Antibody Fv design against a Photobacterium damselae DUF2960 domain-containing protein

Target sequence: MAQFQFFYKPDTLRKEITYLDPANEDFAQLKEQLLDRGYVASPYQIHAETESDALIKFRLVHKEYK

Starting Fv, with each chain numbered sequentially: VH: EVQLVESGGGLVQPGGSLRLSCAASGFSVSNYYMHWVRQAPGKGLEWVAYINPDYGSTSYADSVKGRFTISADTSKNTAYLQMNSLRAEDTAVYYCARGDIPNSYLGALAYWGQGTLVTVSS VL: DIQMTQSPSSLSASVGDRVTITCRASQSINRDLAWYQQKPGKAPKLLIYSASYRRSGVPSRFSGSGSGTDFTLTISSLQPEDFATYYCQQYYSSSRTFGQGTKVEIK

A model of the two together, with the target as the first chain:
């Protein structure tokens, strides 16, 4: 089971979503790249077996709060 | 571990067709921009095409528009480059590459295959 | 298309030299620029992304800078394994483009 940090872009229909694995050696730099381009880090940690499952879980949580 | 393996290169006559494959492992091709980049012998790198995983939408270099089609088959975890109406100037090593950020055009090309040679010659 | 122009096209240098390669975009690309190293017979290797961020595992002697239209790759103290061809690439537009390359040779 892996942990996923999600990011979204609030001003573009809020459909632009991506994610990073915090264990990735480049996590900090990739996060900075996303933040520099107007992405916002989600406050929700998502744990899932696969990236596809993580996306499903995040979309449920994200829609519920926005 | 992320790996990309190209196949399908070879010798083809001008006007012919060829389909290249990029078998991916360690990730789902549906979650990343997949790219083709080519390099003619002794020349520099030329980006050829990408496919956007969200919409399946594509982008092509002007030099290949109308002749090449990039696609992906998620059930086989494979990206493809269909090359039609081949010309001598299409002779190159073709690399498959993956962006480094899921579902974002912000991805630099962090992972590359070792390439497959396409020779277009009479 | 956004044109990427590298300078110089080639250079000769000695081990220990400071090497600077520039890349100019025909229009602003913000910080959406990558640098790659390629050795003969090998696939390119990503060194720098977002103009200045080193890929994990890339030696600290490599640094990138710039934004907008003017970008620089610097090798602070050239090592024998750094003799290679270097490419910049913009990923700002859907029509990605590479610079023509800069070959770094042994003097």
């Amino acid at each position: 089971m892996a942990q996923f940090q999600f990011f979204y872009k609030p001003d573009t229909l809020r459909k632009e979503i991506t994610y990073l694995d915090p264990a990735n050696e480049d996590f900090a730099q990739l996060k900075e790249q996303l933040l520099d381009r107007g992405y916002v880090a989600s406050p929700y940690q998502i744990h899932a077996e696969t990236e596809s499952d993580a996306l499903i879980k995040f979309r449920l949580v994200h829609k519920e709060y926005k | 571990e992320v790996q990309l393996v190209e196949s399908g290169g070879g010798l083809v006559q001008p006007g012919g067709s060829l389909r290249l494959s990029c078998a991916a492992s360690g990730f789902s091709v549906s979650n990343y921009y997949m790219h083709w980049v080519r390099q003619a012998p002794g020349k520099g790198l030329e980006w050829v095409a990408y496919i956007n995983p969200d919409y399946g939408s594509t982008s092509y270099a002007d030099s290949v528009k109308g002749r090449f089609t990039i696609s992906a088959d998620t059930s086989k975890n494979t990206a493809y480059l269909q090359m039609n109406s081949l010309r001598a100037e299409d002779t190159a090593v073709y690399y498959c590459a993956r962006g480094d950020i899921p579902n974002s055009y912000l991805g630099a090309l962090a992972y590359w295959g070792q390439g497959t040679l396409v020779t277009v010659s009479s | 298309d956004i044109q990427m122009t590298q300078s110089p096209s080639s250079l000769s240098a000695s081990v220990g030299d400071r090497v600077t390669i520039t890349c100019r975009a025909s229009q602003s690309i913000n910080r959406d620029l990558a640098w790659y190293q390629q050795k003969p017979g090998k696939a390119p290797k990503l060194l720098i992304y977002s103009a200045s961020y080193r890929r994990s595992g890339v030696p600290s002697r490599f640094s990138g800078s710039g934004s907008g239209t003017d970008f620089t790759l610097t090798i602070s103290s050239l090592q024998p394994e750094d003799f290679a061809t270097y490419y910049c690439q913009q990923y700002y537009s859907s029509s990605r483009t590479f610079g023509q390359g800069t070959k770094v040779e042994i003097k």

All structures and binding effects described here come from computation, and none has been measured.

Round 1. Ser57Asp places a negative charge in heavy-chain CDR-H2, where the serine makes no lasting contact with the target. Computed binding is essentially unchanged. The aspartate finds no partner either, which probably explains the indifference, and the starting design remains the template.

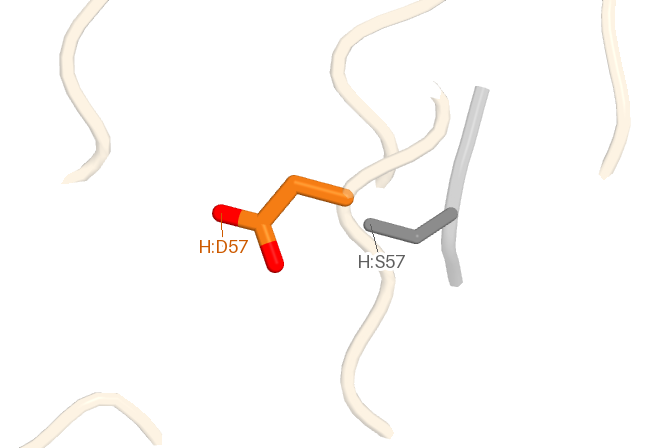
Heavy-chain Ser57Asp, with the old side chain in gray and the new one in orange; target residues, blue in the close-ups, are too distant to appear here. Throughout, dashed lines are the polar contacts of just the one model drawn; the description keeps to bonds found in a majority of the models.

Round 2. Heavy-chain Ser28Thr adds a methyl group to a CDR-H1 residue that does not engage the target. The mutation is predicted to be harmless, but brings no gain and is not kept. The threonine only grazes target Glu51 and Ser52, apparently too lightly to matter.

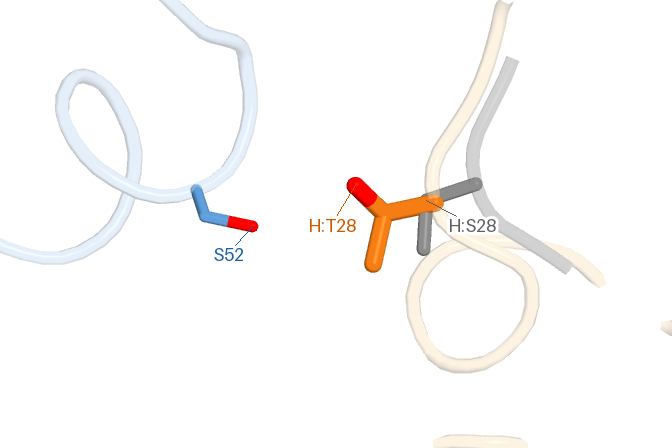
Heavy-chain Ser28Thr beside target Ser52.

Round 3. In CDR-H3, heavy-chain Asn103 hydrogen-bonds to the backbone of target Ile17, a strand residue. Asn103Leu swaps its amide for a hydrocarbon of similar size. Computed binding goes up sharply, and this design becomes the template. The leucine nestles against target Ile17 and the helix residue Leu55, while light-chain Tyr49 gains a contact with target Asp26. Covering these nonpolar side chains is probably worth more than the lost hydrogen bond, since an amide must shed bound water to sit among them.

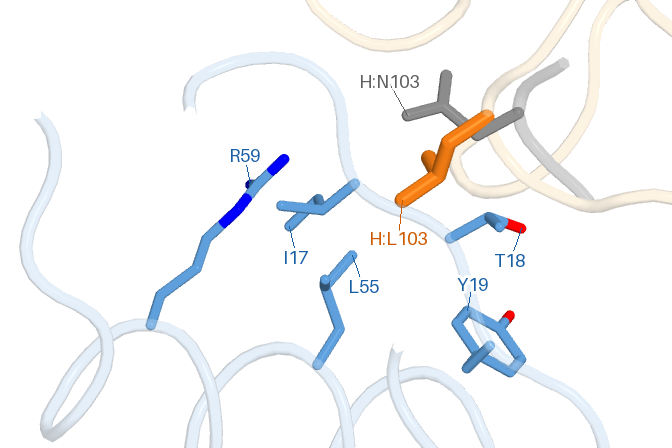
Heavy-chain Asn103Leu with target Ile17, Thr18, Tyr19, Leu55 and Arg59.

Round 4. Heavy-chain Ser57Asp is tried again, now alongside Leu103, with the serine still clear of the target. The design ranks level with the template, which is retained. As before, the aspartate has nothing on the target to pair with.

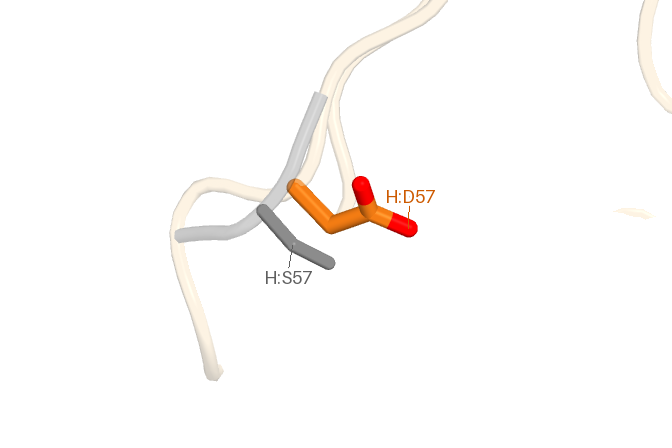
Heavy-chain Ser57Asp, with no target residue near enough to show.

Round 5. Ser28His puts an imidazole ring at heavy-chain position 28, where the template's serine just brushes target Ser52. The prediction is neutral and the serine stays. Histidine makes the same faint contact, suggesting that this position is too peripheral for a larger side chain to add much.

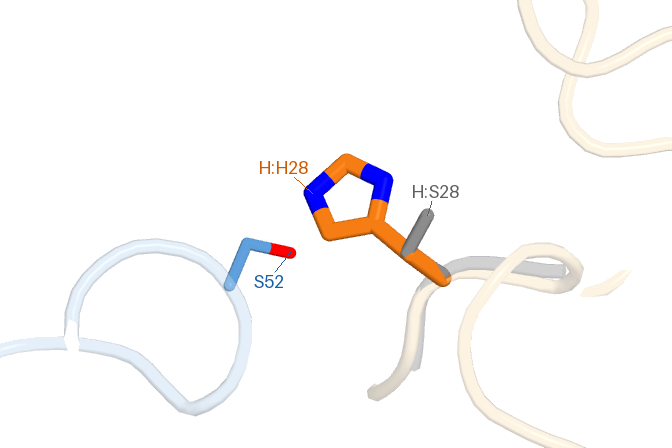
Heavy-chain Ser28His next to target Ser52.

Round 6. Light-chain Asp32, in CDR-L1, forms a salt bridge with Arg37 on a target helix. Asp32Glu lengthens the side chain by a methylene and keeps its charge. Computed binding holds steady, so the template is unchanged. The glutamate preserves the salt bridge and also lies against the arginine. Both are flexible, which may let the charges meet with either length of acid.

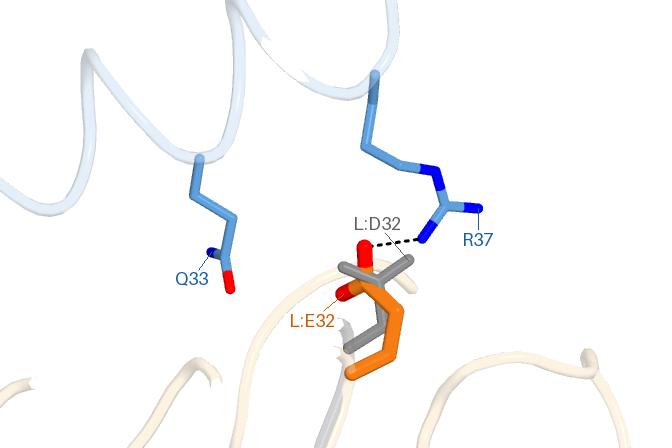
Light-chain Asp32Glu with target Gln33 and Arg37.

Round 7. Light-chain Tyr53Thr replaces a CDR-L2 ring that rests on target Gln29 with a short, branched side chain. This is predicted to destabilize the complex severely, and it is dropped. Threonine still reaches Gln29, but light-chain Tyr49 loses its contact with target Asp26 and light-chain Tyr91 loses its hydrogen bond to target Gln33. The tyrosine at 53 may therefore help seat the surrounding light-chain surface against the target helix.

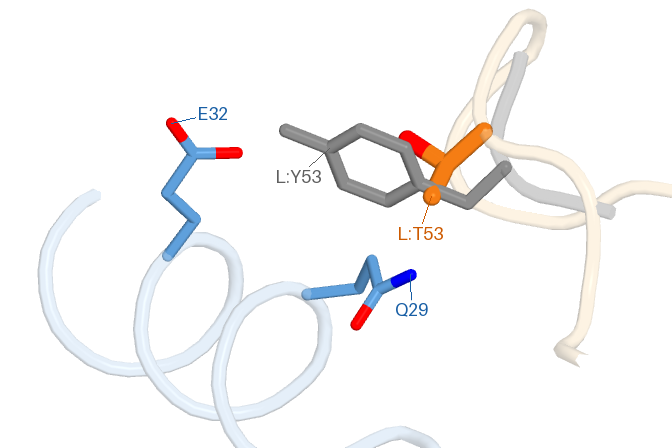
Light-chain Tyr53Thr near target Gln29 and Glu32.

Round 8. Heavy-chain Tyr32, in CDR-H1, lies against target Glu51 and hydrogen-bonds to it. Tyr32Ser keeps a hydroxyl but removes the ring. The design ranks far worse, and the tyrosine is retained. Serine has no persistent contact with the target, and a new hydrogen bond from heavy-chain Asn31 to target Tyr19 does not compensate. The ring likely serves both as a packing surface and as a spacer that carries the hydroxyl to the glutamate.

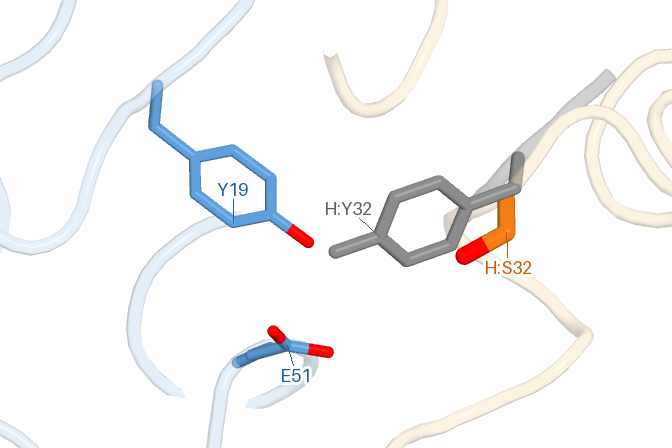
Heavy-chain Tyr32Ser with target Tyr19 and Glu51.

Round 9. Tyr53Trp gives light-chain position 53 a larger aromatic group in place of the tyrosine lying on target Gln29. Computed binding goes down, and the template stands. Tryptophan also rests on Gln29, so the contacts do not explain the loss. It is milder than with threonine, which suggests that a ring helps here and that tyrosine has the more suitable shape.

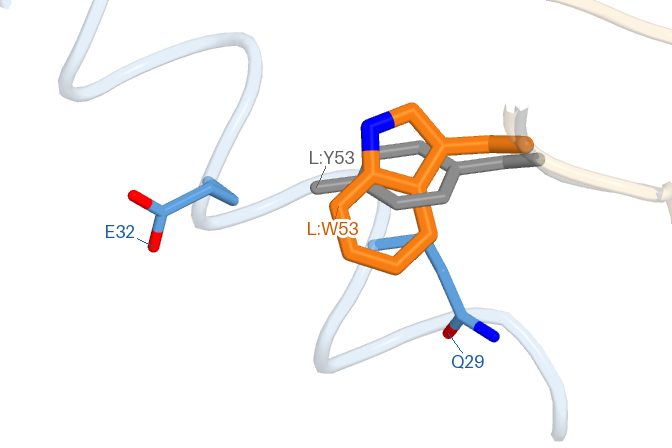
Light-chain Tyr53Trp beside target Gln29 and Glu32.

Round 10. Light-chain Tyr49 is a framework residue in contact with target Asp26, Gln29 and Leu30. Tyr49Phe removes only its hydroxyl. The mutation is predicted to stabilize the complex and joins heavy-chain Leu103 in the template. Phenylalanine touches the same residues, so the contacts offer no direct explanation. One possibility is that the hydroxyl, which had no hydrogen bond to the target, was costly to bury near Leu30.

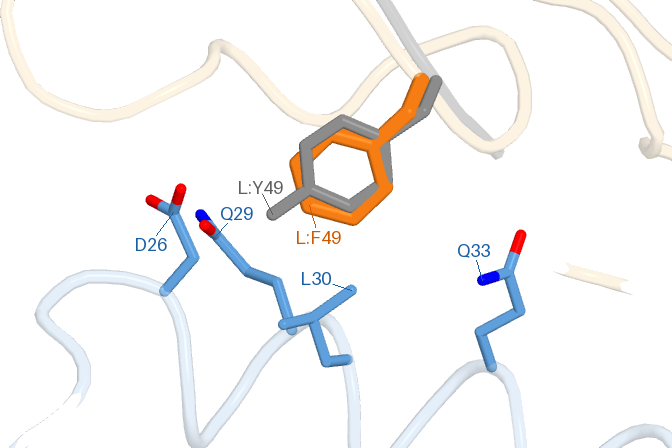
Light-chain Tyr49Phe with target Asp26, Gln29, Leu30 and Gln33.

Round 11. Heavy-chain Leu103Phe introduces an aromatic ring where the leucine sits against target Ile17 and Leu55. It is predicted to be very harmful, and leucine stays. The ring keeps Leu55 but trades Ile17 for target Tyr19, and heavy-chain Asn31 switches its hydrogen bond from target Ser52 to Tyr19. Taken with the asparagine result, this suggests that the site needs a nonpolar residue of the right shape, and that a bulky, flat ring disturbs the local fit.

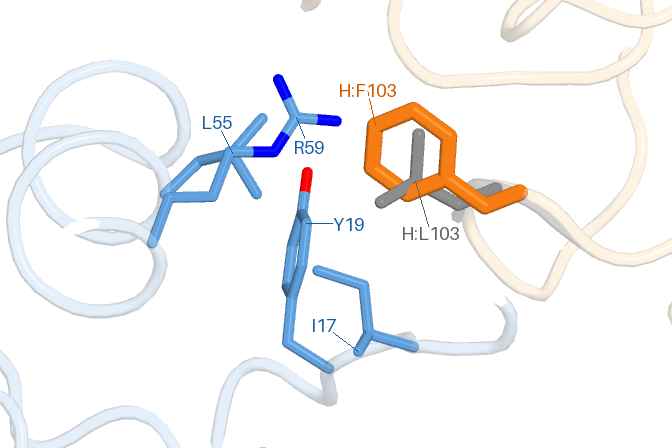
Heavy-chain Leu103Phe among target Ile17, Tyr19, Leu55 and Arg59.

Round 12. In the current template, light-chain Tyr53 touches both Gln29 and Glu32 of the target. Tyr53Val substitutes a small, branched hydrocarbon. The design ranks far worse and is set aside. Its position on the target cannot be modelled reliably, so no new contacts can be described. The result is consistent with the threonine and tryptophan rounds in pointing to a need for a tyrosine-sized ring.

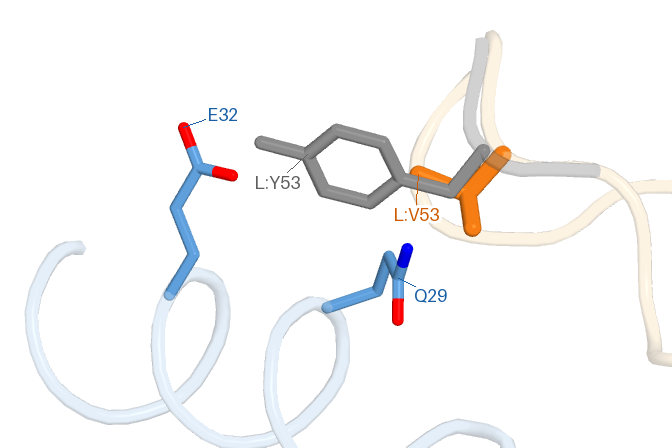
Light-chain Tyr53Val with target Gln29 and Glu32.

Round 13. Heavy-chain Tyr55Leu changes a CDR-H2 residue that has no regular partner on the target. Computed binding hardly moves, and the template keeps its tyrosine. Leucine also fails to engage the target, so this ring appears to contribute little to the interface.

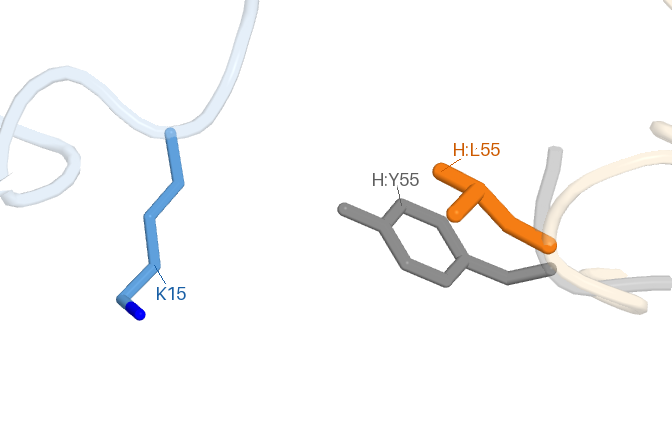
Heavy-chain Tyr55Leu near target Lys15.

Round 14. Heavy-chain Leu106, in CDR-H3, leans on target Arg37. Leu106Phe makes this side chain larger and aromatic. The change is predicted to be helpful and is carried into the template. Phenylalanine spans target Gln33 and Arg37, a helical turn apart, and heavy-chain Leu103 gains a contact with target Tyr19. A flat ring probably covers these long side chains better than leucine does, and it may interact favorably with the arginine's positive charge.

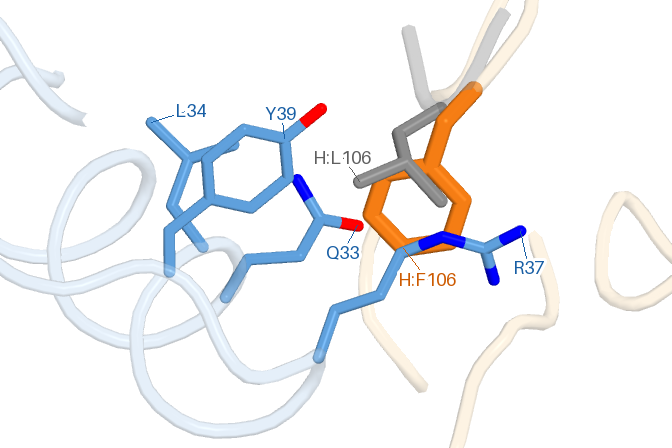
Heavy-chain Leu106Phe with target Gln33, Leu34, Arg37 and Tyr39.

Round 15. Tyr32Met puts a long, flexible, nonpolar side chain in place of heavy-chain Tyr32, which contacts and hydrogen-bonds to target Glu51. Computed binding goes down, though less steeply than with serine, and the mutation is not adopted. Methionine does not hold on to the target at all. Neither bulk alone nor a hydroxyl on a short side chain seems able to do the tyrosine's job.

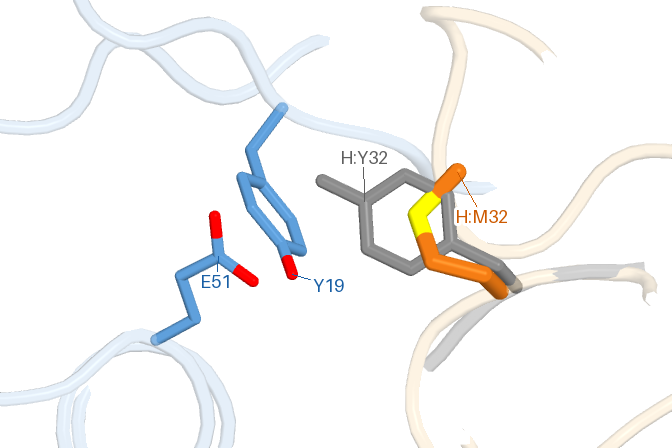
Heavy-chain Tyr32Met near target Tyr19 and Glu51.

Round 16. Heavy-chain Ile101, in CDR-H3, touches Thr18 on the target strand and Leu34 on a target helix. Ile101Ala trims it to a methyl group. The complex is predicted to be strongly destabilized, so isoleucine is kept. Alanine only skims target Thr18 and Tyr19, and heavy-chain Leu103 loses its contact with Tyr19. A close approach between like charges, heavy-chain Asp100 and target Asp26, also disappears, but any relief is outweighed. The isoleucine probably fills the space between strand and helix and steadies the loop.

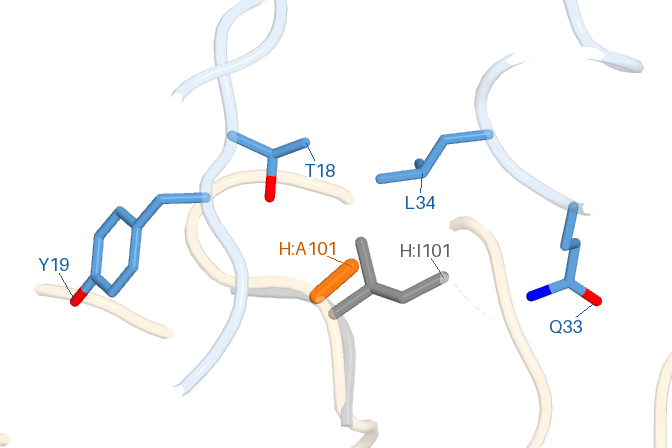
Heavy-chain Ile101Ala with target Thr18, Tyr19, Gln33 and Leu34.

The best design overall is the template from round 14, carrying heavy-chain Asn103Leu and Leu106Phe and light-chain Tyr49Phe. It ranks far better than the starting design, and its interface is predicted with confidence.

Final sequence: VH: EVQLVESGGGLVQPGGSLRLSCAASGFSVSNYYMHWVRQAPGKGLEWVAYINPDYGSTSYADSVKGRFTISADTSKNTAYLQMNSLRAEDTAVYYCARGDIPLSYFGALAYWGQGTLVTVSS VL: DIQMTQSPSSLSASVGDRVTITCRASQSINRDLAWYQQKPGKAPKLLIFSASYRRSGVPSRFSGSGSGTDFTLTISSLQPEDFATYYCQQYYSSSRTFGQGTKVEIK

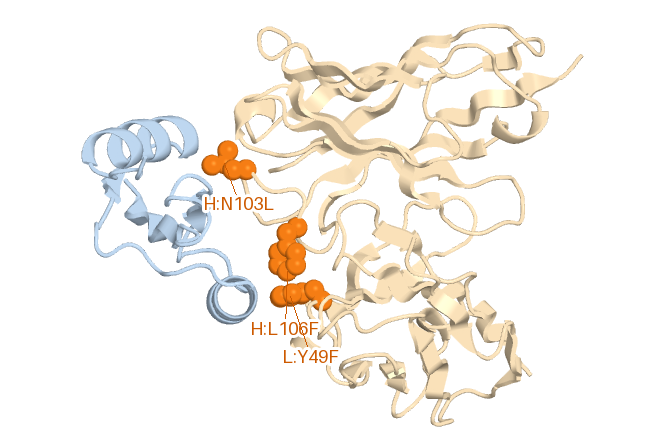
The final complex, with the target in pale blue, the Fv in pale orange and the side chains that differ from the start as orange spheres.

The predictions favor a binder with closely fitted nonpolar side chains in heavy-chain CDR-H3. That means isoleucine at 101 against target Thr18 and Leu34, leucine at 103 against target Ile17, Tyr19 and Leu55, and phenylalanine at 106 across target Gln33 and Arg37. Along the same target helix, they favor light-chain phenylalanine at 49 and tyrosine at 53. Target Glu51 is best served by heavy-chain Tyr32, with both its ring and its hydroxyl, while target Arg37 pairs about equally well with either acid at light-chain 32.

Other modelled contacts are not tested by mutation. These include hydrogen bonds from heavy-chain Pro102 (through its backbone) to target Thr18, from light-chain Ser56 to target Glu25 and Asp26, and from light-chain Tyr91 to target Gln33, as well as a salt bridge from heavy-chain Asp54 to target Arg59.

The predictions argue against shrinking heavy-chain Ile101, placing asparagine or phenylalanine at heavy-chain 103, or replacing heavy-chain Tyr32 or light-chain Tyr53. The substitutions tried at heavy-chain 28, 55 and 57, which touch the target lightly or not at all, make little difference to computed binding.